# Substitutions in a minibinder against Streptomyces DsbA

The target is disulfide bond formation protein DsbA from an unclassified Streptomyces.

Target sequence: MSDTTTAPTSPVALEAWFDLQCPDCFQALGDVRALRETYGDRLDVQLRHFPLAKHKHAYAAAQAAEEAFAQGKGWPYVEALLARTADLAERGEPLLLEIAGELDLDAEEFDTALIDGRHLLTVDADEAEGKAIKVTGTPTYVIGGERLDGGQSQEGLRERIEEIADRLLKG

Starting minibinder: GEEIIRYFERRAREAAAYLRRRGVPPRLRRRFGRRIRRIKGYLEELVRLAPDPELARRRAYDHIKTKADRVLRRYLAAARAQ

The two are predicted to dock like this:
């Protein structure tokens, strides 16, 4: 019997390689939201850090997002931050702390995390892996071993992601 | 690797001496010391395990330089609140 109602035991991983100072990654959030609505728990959207050197505050923003994930509000934090990339470029760390306060994160622990370096290795490891798999711009998606570049245009990317996800979920 | 950790240790000793000269109470200076040990641990992990050691060292250096004043102000402010 082919039981098409049985969910797989492991969700399909969709890696979203983002720079959190990148306006194109803000535009990508629409597709991420739509994909989550379509697949629910069958798709695990994973933030992967690729802070571009030209973005002065992207490295700090990646660390801030990791702390927000540790405190259970990762995607709300990422969404709030990406809505303000111009403000981030101008203000830097004060904005990172302000958003943490707006989301009722533990402000003292959040500030401590930006000081003690607890997330430095995670961000550096992501960046190195991204370079090894030839991520060169953001947003970039990885699903089913296939890299999908969205840095110039995001047109058609969601549909391609859906094609791959559907295939992996059938298999 | 060891050079960035020795640099951190020097900056931490300078900061500790400054807090003592400013009259920060011993309890807060001990908390500062515990914070310093945590930061050192994360920096040691980074320089040992980061896939790109040269980039990690530059980022550790920048981290130390940019956070030093904020750490000091935090403990000076805590002392005034006592």
């Amino acid at each position: 019997m082919s039981d098409t109602t049985t969910a797989p035991t492991s969700p399909v991983a969709l890696e979203a390689w983002f720079d959190l100072q990148c306006p194109d990654c803000f535009q990508a959030l629409g597709d991420v939201r739509a994909l989550r609505e379509t697949y629910g728990d069958r798709l695990d959207v994973q933030l992967r850090h690729f802070p571009l050197a030209k973005h002065k505050h992207a490295y700090a923003a990646a660390q801030a997002a990791e702390e927000a994930f540790a405190q259970g509000k990762g995607w709300p934090y990422v969404e709030a931050l990406l809505a303000r990339t111009a403000d981030l470029a101008e203000r830097g760390e004060p904005l990172l702390l302000e958003i943490a306060g707006e989301l009722d994160l533990d402000a003292e622990e959040f500030d401590t995390a930006l000081i003690d370096g607890r997330h430095l290795l995670t961000v550096d490891a992501d960046e190195a892996e991204g370079k090894a798999i030839k991520v060169t711009g953001t947003p970039t998606y990885v699903i089913g071993g296939e890299r999908l570049d969205g840095g110039q245009s995001q047109e058609g990317l969601r549909e391609r992601i859906e094609e791959i996800a559907d295939r992996l979920l059938k298999g | 690797g060891e050079e960035i950790i020795r640099y951190f240790e020097r900056r931490a000793r300078e900061a500790a001496a400054y807090l003592r000269r400013r009259g920060v109470p011993p309890r807060l200076r001990r908390r500062f010391g515990r914070r310093i040990r945590r930061i050192k641990g994360y920096l040691e992990e980074l320089v040992r395990l980061a896939p790109d050691p040269e980039l990690a060292r530059r980022r550790a250096y920048d981290h130390i330089k940019t956070k030093a004043d904020r750490v000091l102000r935090r403990y000076l402010a805590a002392a005034r609140a006592q």

All structures and binding outcomes here are computational estimates, and none has been measured.

## R35K and Y42D

Should R35K and Y42D be made, predicted recognition of the target deteriorates sharply. Originally, binder Arg35 rests against target Thr112, and binder Tyr42 covers target Asp116, Gly117 and Arg118. The mutant cannot be placed reliably. Replacing a broad ring with an acid beside Asp116 may contribute.

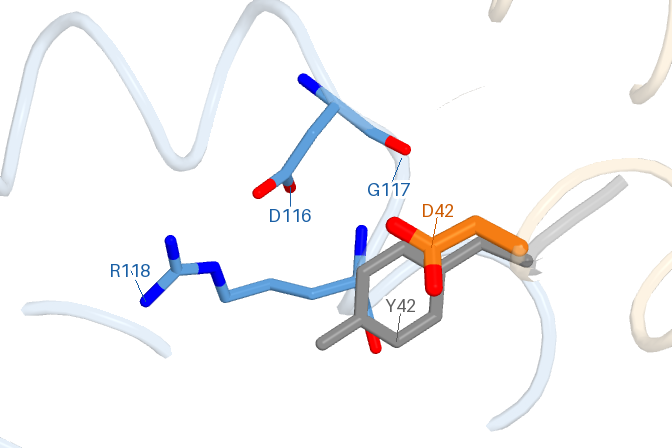
Y42D overlaid on the earlier pose, with the old side chain gray, the new one orange, and target Asp116, Gly117 and Arg118 blue. Dashes in these pictures mark polar contacts in a single prediction; the description keeps to bonds found in a majority of the models.

## R38E, L46S, P51K and R70I

The complex bearing R38E, L46S, P51K and R70I is likely far looser than the starting one, and its arrangement is uncertain. Possible costs include the salt bridges from binder Arg38 to target Asp116 and from binder Arg70 to target Glu93 and Asp111, plus nonpolar contacts made by binder Leu46 and Pro51.

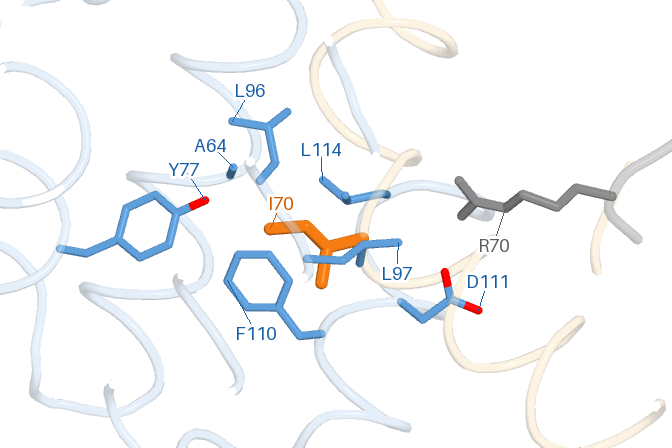
R70I overlaid on the earlier pose, near target Leu97, Asp111 and Leu114.

## L46I and L49S

Once L46I and L49S are made, the modelled interaction is severely undermined, leaving no dependable binding mode. Both binder leucines originally touch target Leu121. Isoleucine branches differently and serine is small and polar, so either could spoil this hydrophobic fit.

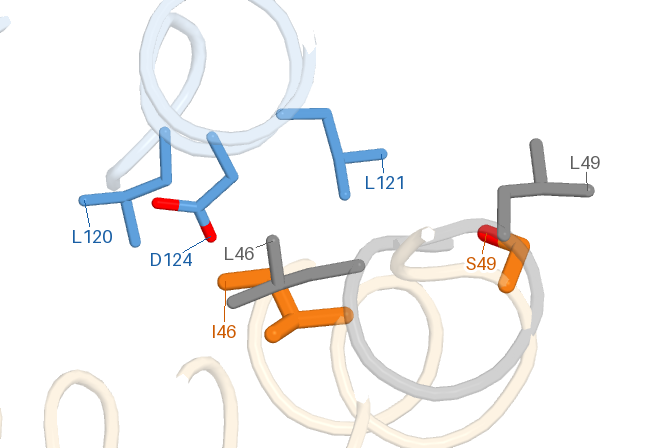
L46I and L49S beside target Leu120, Leu121 and Asp124.

## R59K and R74E

Introduce R59K and R74E and you get a steep decline in predicted binding, with no trustworthy placement. Binder Arg59 originally pairs with target Asp124 and Glu127, and binder Arg74 with target Asp111. Lysine may bridge two acids less well, while glutamate could repel Asp111.

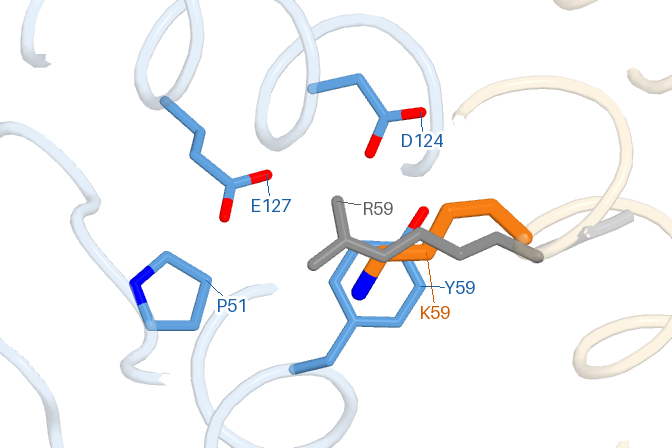
R59K overlaid on the earlier pose, near target Tyr59, Asp124 and Glu127.

## R38V, Y42D, R70E and R74D

Should R38V, Y42D, R70E and R74D be made, recognition is expected to deteriorate greatly. The binder gives up salt-bridging arginines and presents acids to an already acidic surface. Repulsion is a plausible cause, although the new contacts cannot be established.

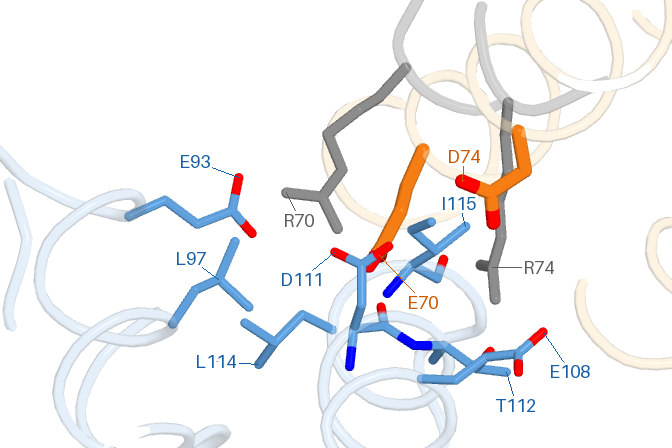
R70E and R74D overlaid on the earlier pose, near target Glu93, Glu108 and Asp111.

## K67L

The complex bearing K67L is likely far looser than the starting one. Binder Lys67 forms a salt bridge with target Glu93 and lies against target Ile115, whereas the mutant finds no convincing position. Leucine offers hydrocarbon alone, suggesting that Glu93 needs a polar partner here.

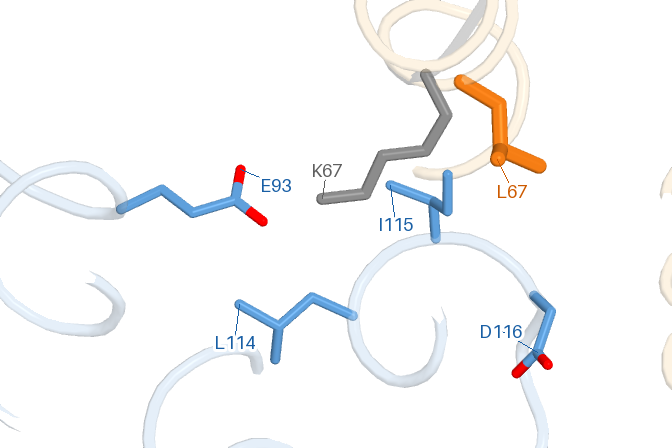
K67L beside target Glu93, Leu114 and Ile115.

## F8L and R73E

Once F8L and R73E are made, the predicted interaction is strengthened. Binder positions 8, in helix 1, and 73, in helix 3, make no lasting target contact before or after, so contacts do not explain the gain. This mutant becomes the best design so far.

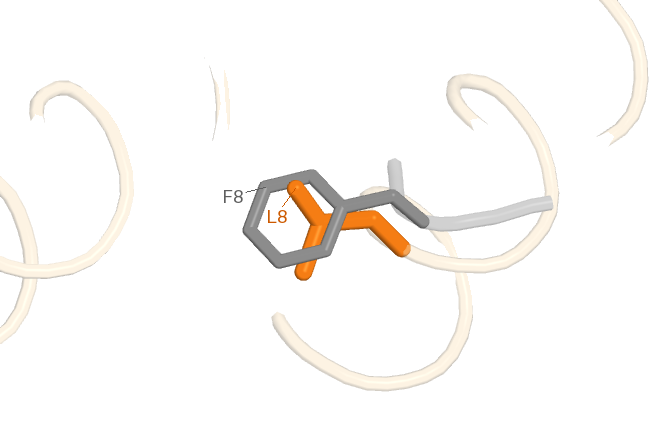
F8L, with no target residue close enough to draw.

## R38N and K67R

Introduce R38N and K67R and you get a large decline in computed binding. Binder Arg67 retains lysine's contacts with target Glu93, Leu114 and Ile115, but binder Asn38 only grazes target Asp116, where arginine forms a salt bridge. That loss is the likelier cause, though neither substitution is tested alone.

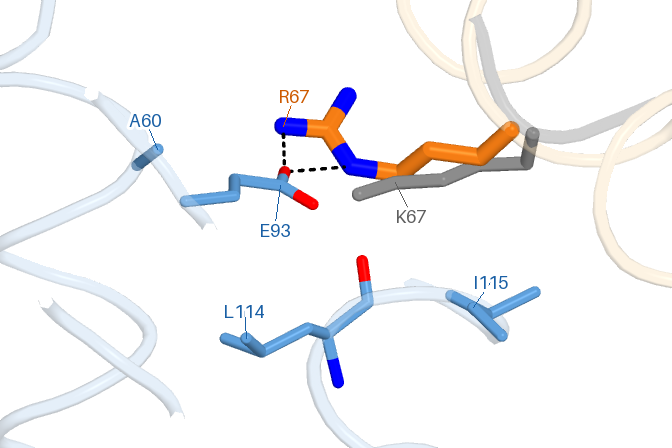
K67R beside target Glu93, Leu114 and Ile115.

## L46F

Should L46F be made, predicted recognition improves. In helix 2, binder Phe46 meets target Leu120, Leu121 and Asp124 just as leucine does, but its larger ring probably fills the space better. Binder Pro51 and Arg59 gain packing against target Asp124, while binder His63 loses contact with target Leu120. L46F is carried forward.

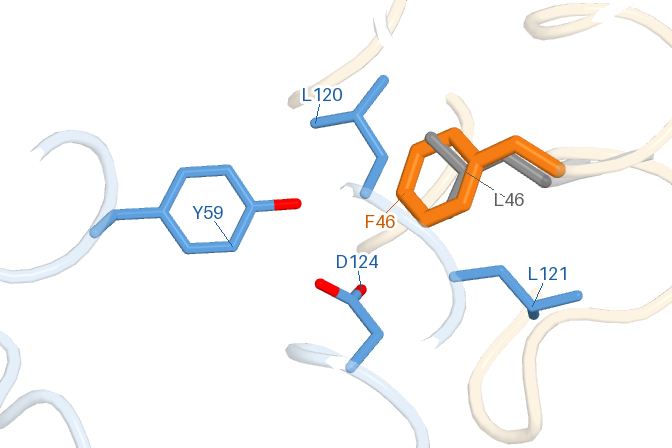
L46F beside target Tyr59, Leu120, Leu121 and Asp124.

## F46Y

The complex bearing F46Y is likely about as tight as with the best design so far. Binder Tyr46 keeps the ring contacts and adds hydrogen bonds to target Tyr59 and Asp124, while binder Arg59 loses its packing against Asp124. The new bonds may merely repay the cost of stripping water from the hydroxyl. The binder keeps Phe46.

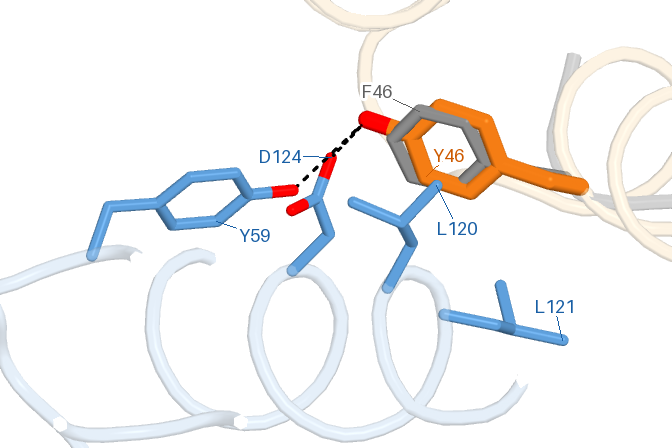
F46Y beside target Tyr59, Leu120, Leu121 and Asp124.

## R35M and R74K

Once R35M and R74K are made, the modelled interaction is strengthened. Binder Met35 still touches target Thr112 and also reaches target Ile115, which gains contact with binder Ile39 but loses packing from binder His63. Binder Lys74 preserves salt bridges to target Glu108 and Asp111. Better nonpolar coverage of Ile115 may explain the pair's benefit, and both are kept.

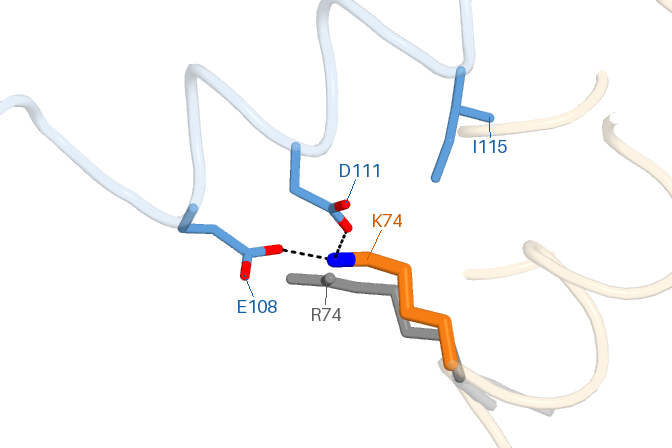
R74K beside target Glu108, Asp111 and Ile115.

## A15D, F32H, D69T and Y75M

Introduce A15D, F32H, D69T and Y75M and you get an improvement in predicted binding. These positions span the binder's three helices, and none consistently touches the target in either form, leaving the gain unexplained. All four are carried forward.

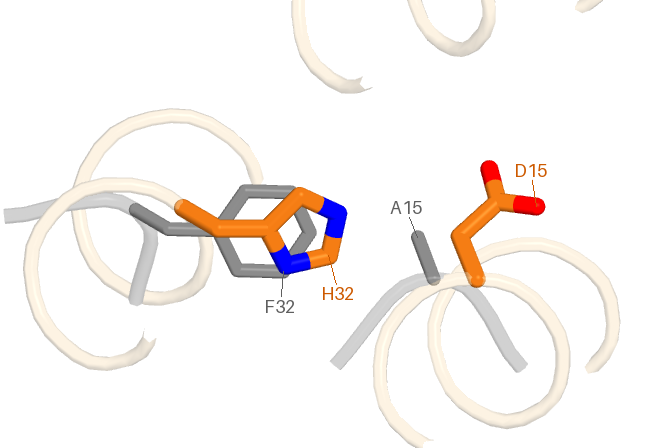
A15D and F32H, with no target residue close enough to draw.

## M35Q, Y42F, F46L and A50N

Should M35Q, Y42F, F46L and A50N be made, computed recognition deteriorates sharply, and the binder's placement becomes unclear. F46L reverses an earlier gain at target Leu120 and Leu121, while M35Q makes a partner of target Ile115 polar. The effect of removing binder Tyr42's hydroxyl cannot be separated from the rest.

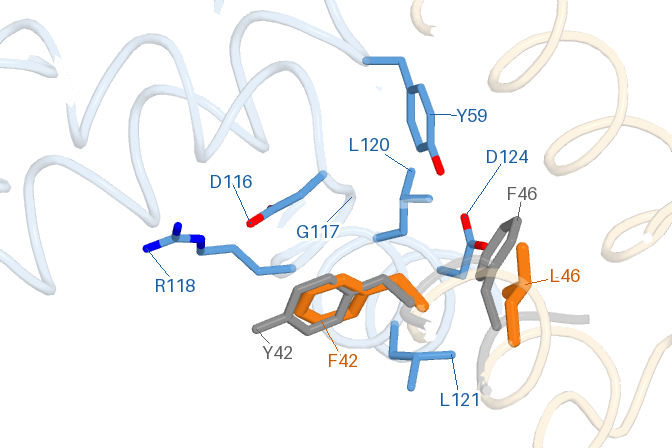
Y42F and F46L beside target Asp116, Arg118, Leu120 and Leu121.

## Y42N, F46E, P51F and A56D

The complex bearing Y42N, F46E, P51F and A56D is likely far looser than with the best design so far. No reliable geometry emerges. The binder loses the rings at 42 and 46 and gains acids near target Asp124, plausibly combining poorer packing with repulsion.

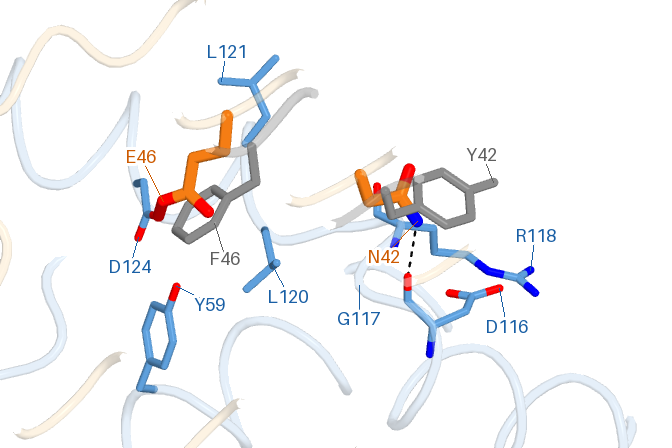
Y42N and F46E beside target Asp116, Leu120, Leu121 and Asp124.

## R31E, M35E, A50R and R70Y

Once R31E, M35E, A50R and R70Y are made, the predicted interaction is badly undermined. Binder positions 31 and 74 lose their salt bridges to target Glu108. Binder Tyr70 still meets target Ile115 but lacks arginine's bridges to target Glu93 and Asp111, and binder Glu35 only brushes Ile115. Lost charge pairing probably contributes.

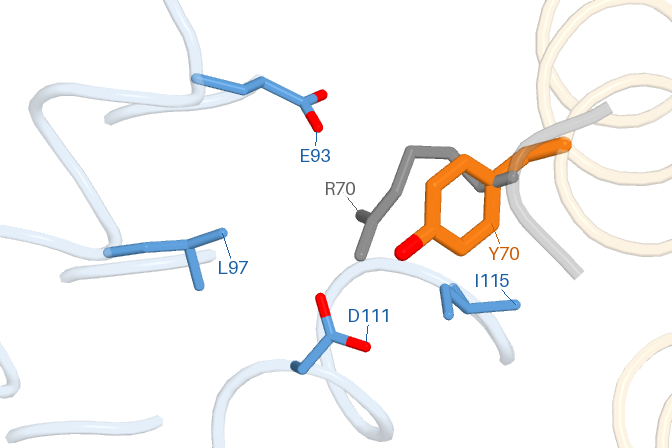
R70Y beside target Glu93, Asp111 and Ile115.

## R59S

Introduce R59S and you get a steep decline in expected binding, with no well-defined complex. From helix 3, binder Arg59 leans on target Tyr59 and bridges target Asp124 and Glu127. Short, uncharged serine presumably can do neither job.

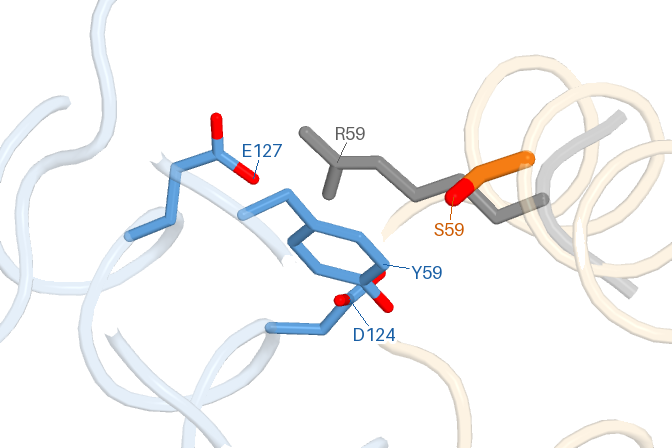
R59S overlaid on the earlier pose, near target Tyr59, Asp124 and Glu127.

## F46Y and K67Q

Should F46Y and K67Q be made, predicted recognition continues roughly unaltered. Binder Tyr46 again hydrogen-bonds to target Tyr59 and Asp124. Binder Gln67 trades the salt bridge to target Glu93 for a hydrogen bond, keeping contact with target Ile115 but not Leu114. A neutral polar partner thus seems adequate in this combination. Neither substitution is kept.

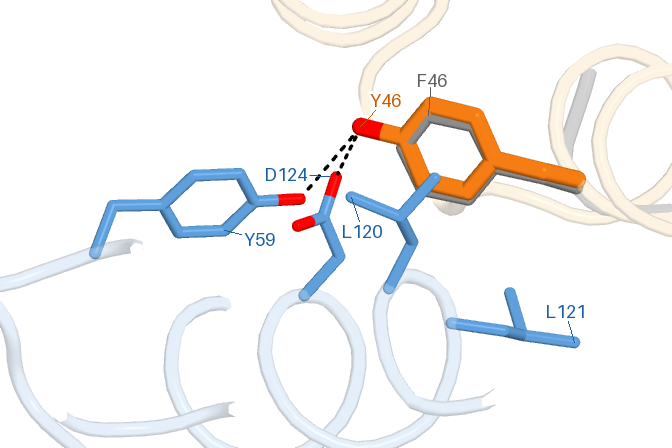
F46Y beside target Tyr59, Leu120, Leu121 and Asp124.

## The final design

The best design overall carries F8L, A15D, F32H, R35M, L46F, D69T, R73E, R74K and Y75M. It is predicted to bind far better than the start, through a confidently modelled interface.

Final sequence: GEEIIRYLERRAREDAAYLRRRGVPPRLRRRHGRMIRRIKGYLEEFVRLAPDPELARRRAYDHIKTKATRVLEKMLAAARAQ

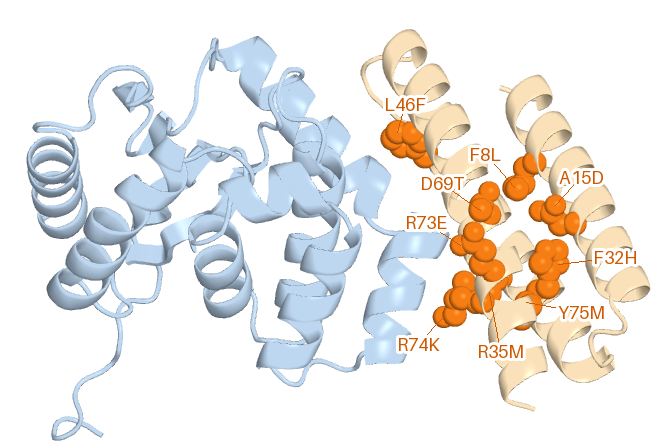
The final complex, with the target pale blue, the binder pale orange and side chains that differ from the start as orange spheres.

## What this target wants

The predictions favor positive side chains facing the target's acids. The clearest case is binder Arg59, opposite target Asp124 and Glu127. Combined substitutions also support binder Arg38 at target Asp116, binder Arg70 at target Glu93 and Asp111, and binder Arg31 at target Glu108. Binder position 74 accepts lysine or arginine, while 67 seems to need a hydrogen-bond donor such as lysine or glutamine.

Along binder helix 2, the predictions favor an aromatic ring at 46 against target Leu120 and Leu121, with phenylalanine and tyrosine about equal. With less direct evidence, they favor binder Met35 and Ile39 against target Ile115, binder Tyr42 over target Asp116 to Arg118, and binder Leu49 against target Leu121.

They disfavor serine at binder position 59, leucine at 67, and combinations that put acids opposite the target's acids or small polar residues opposite its leucines.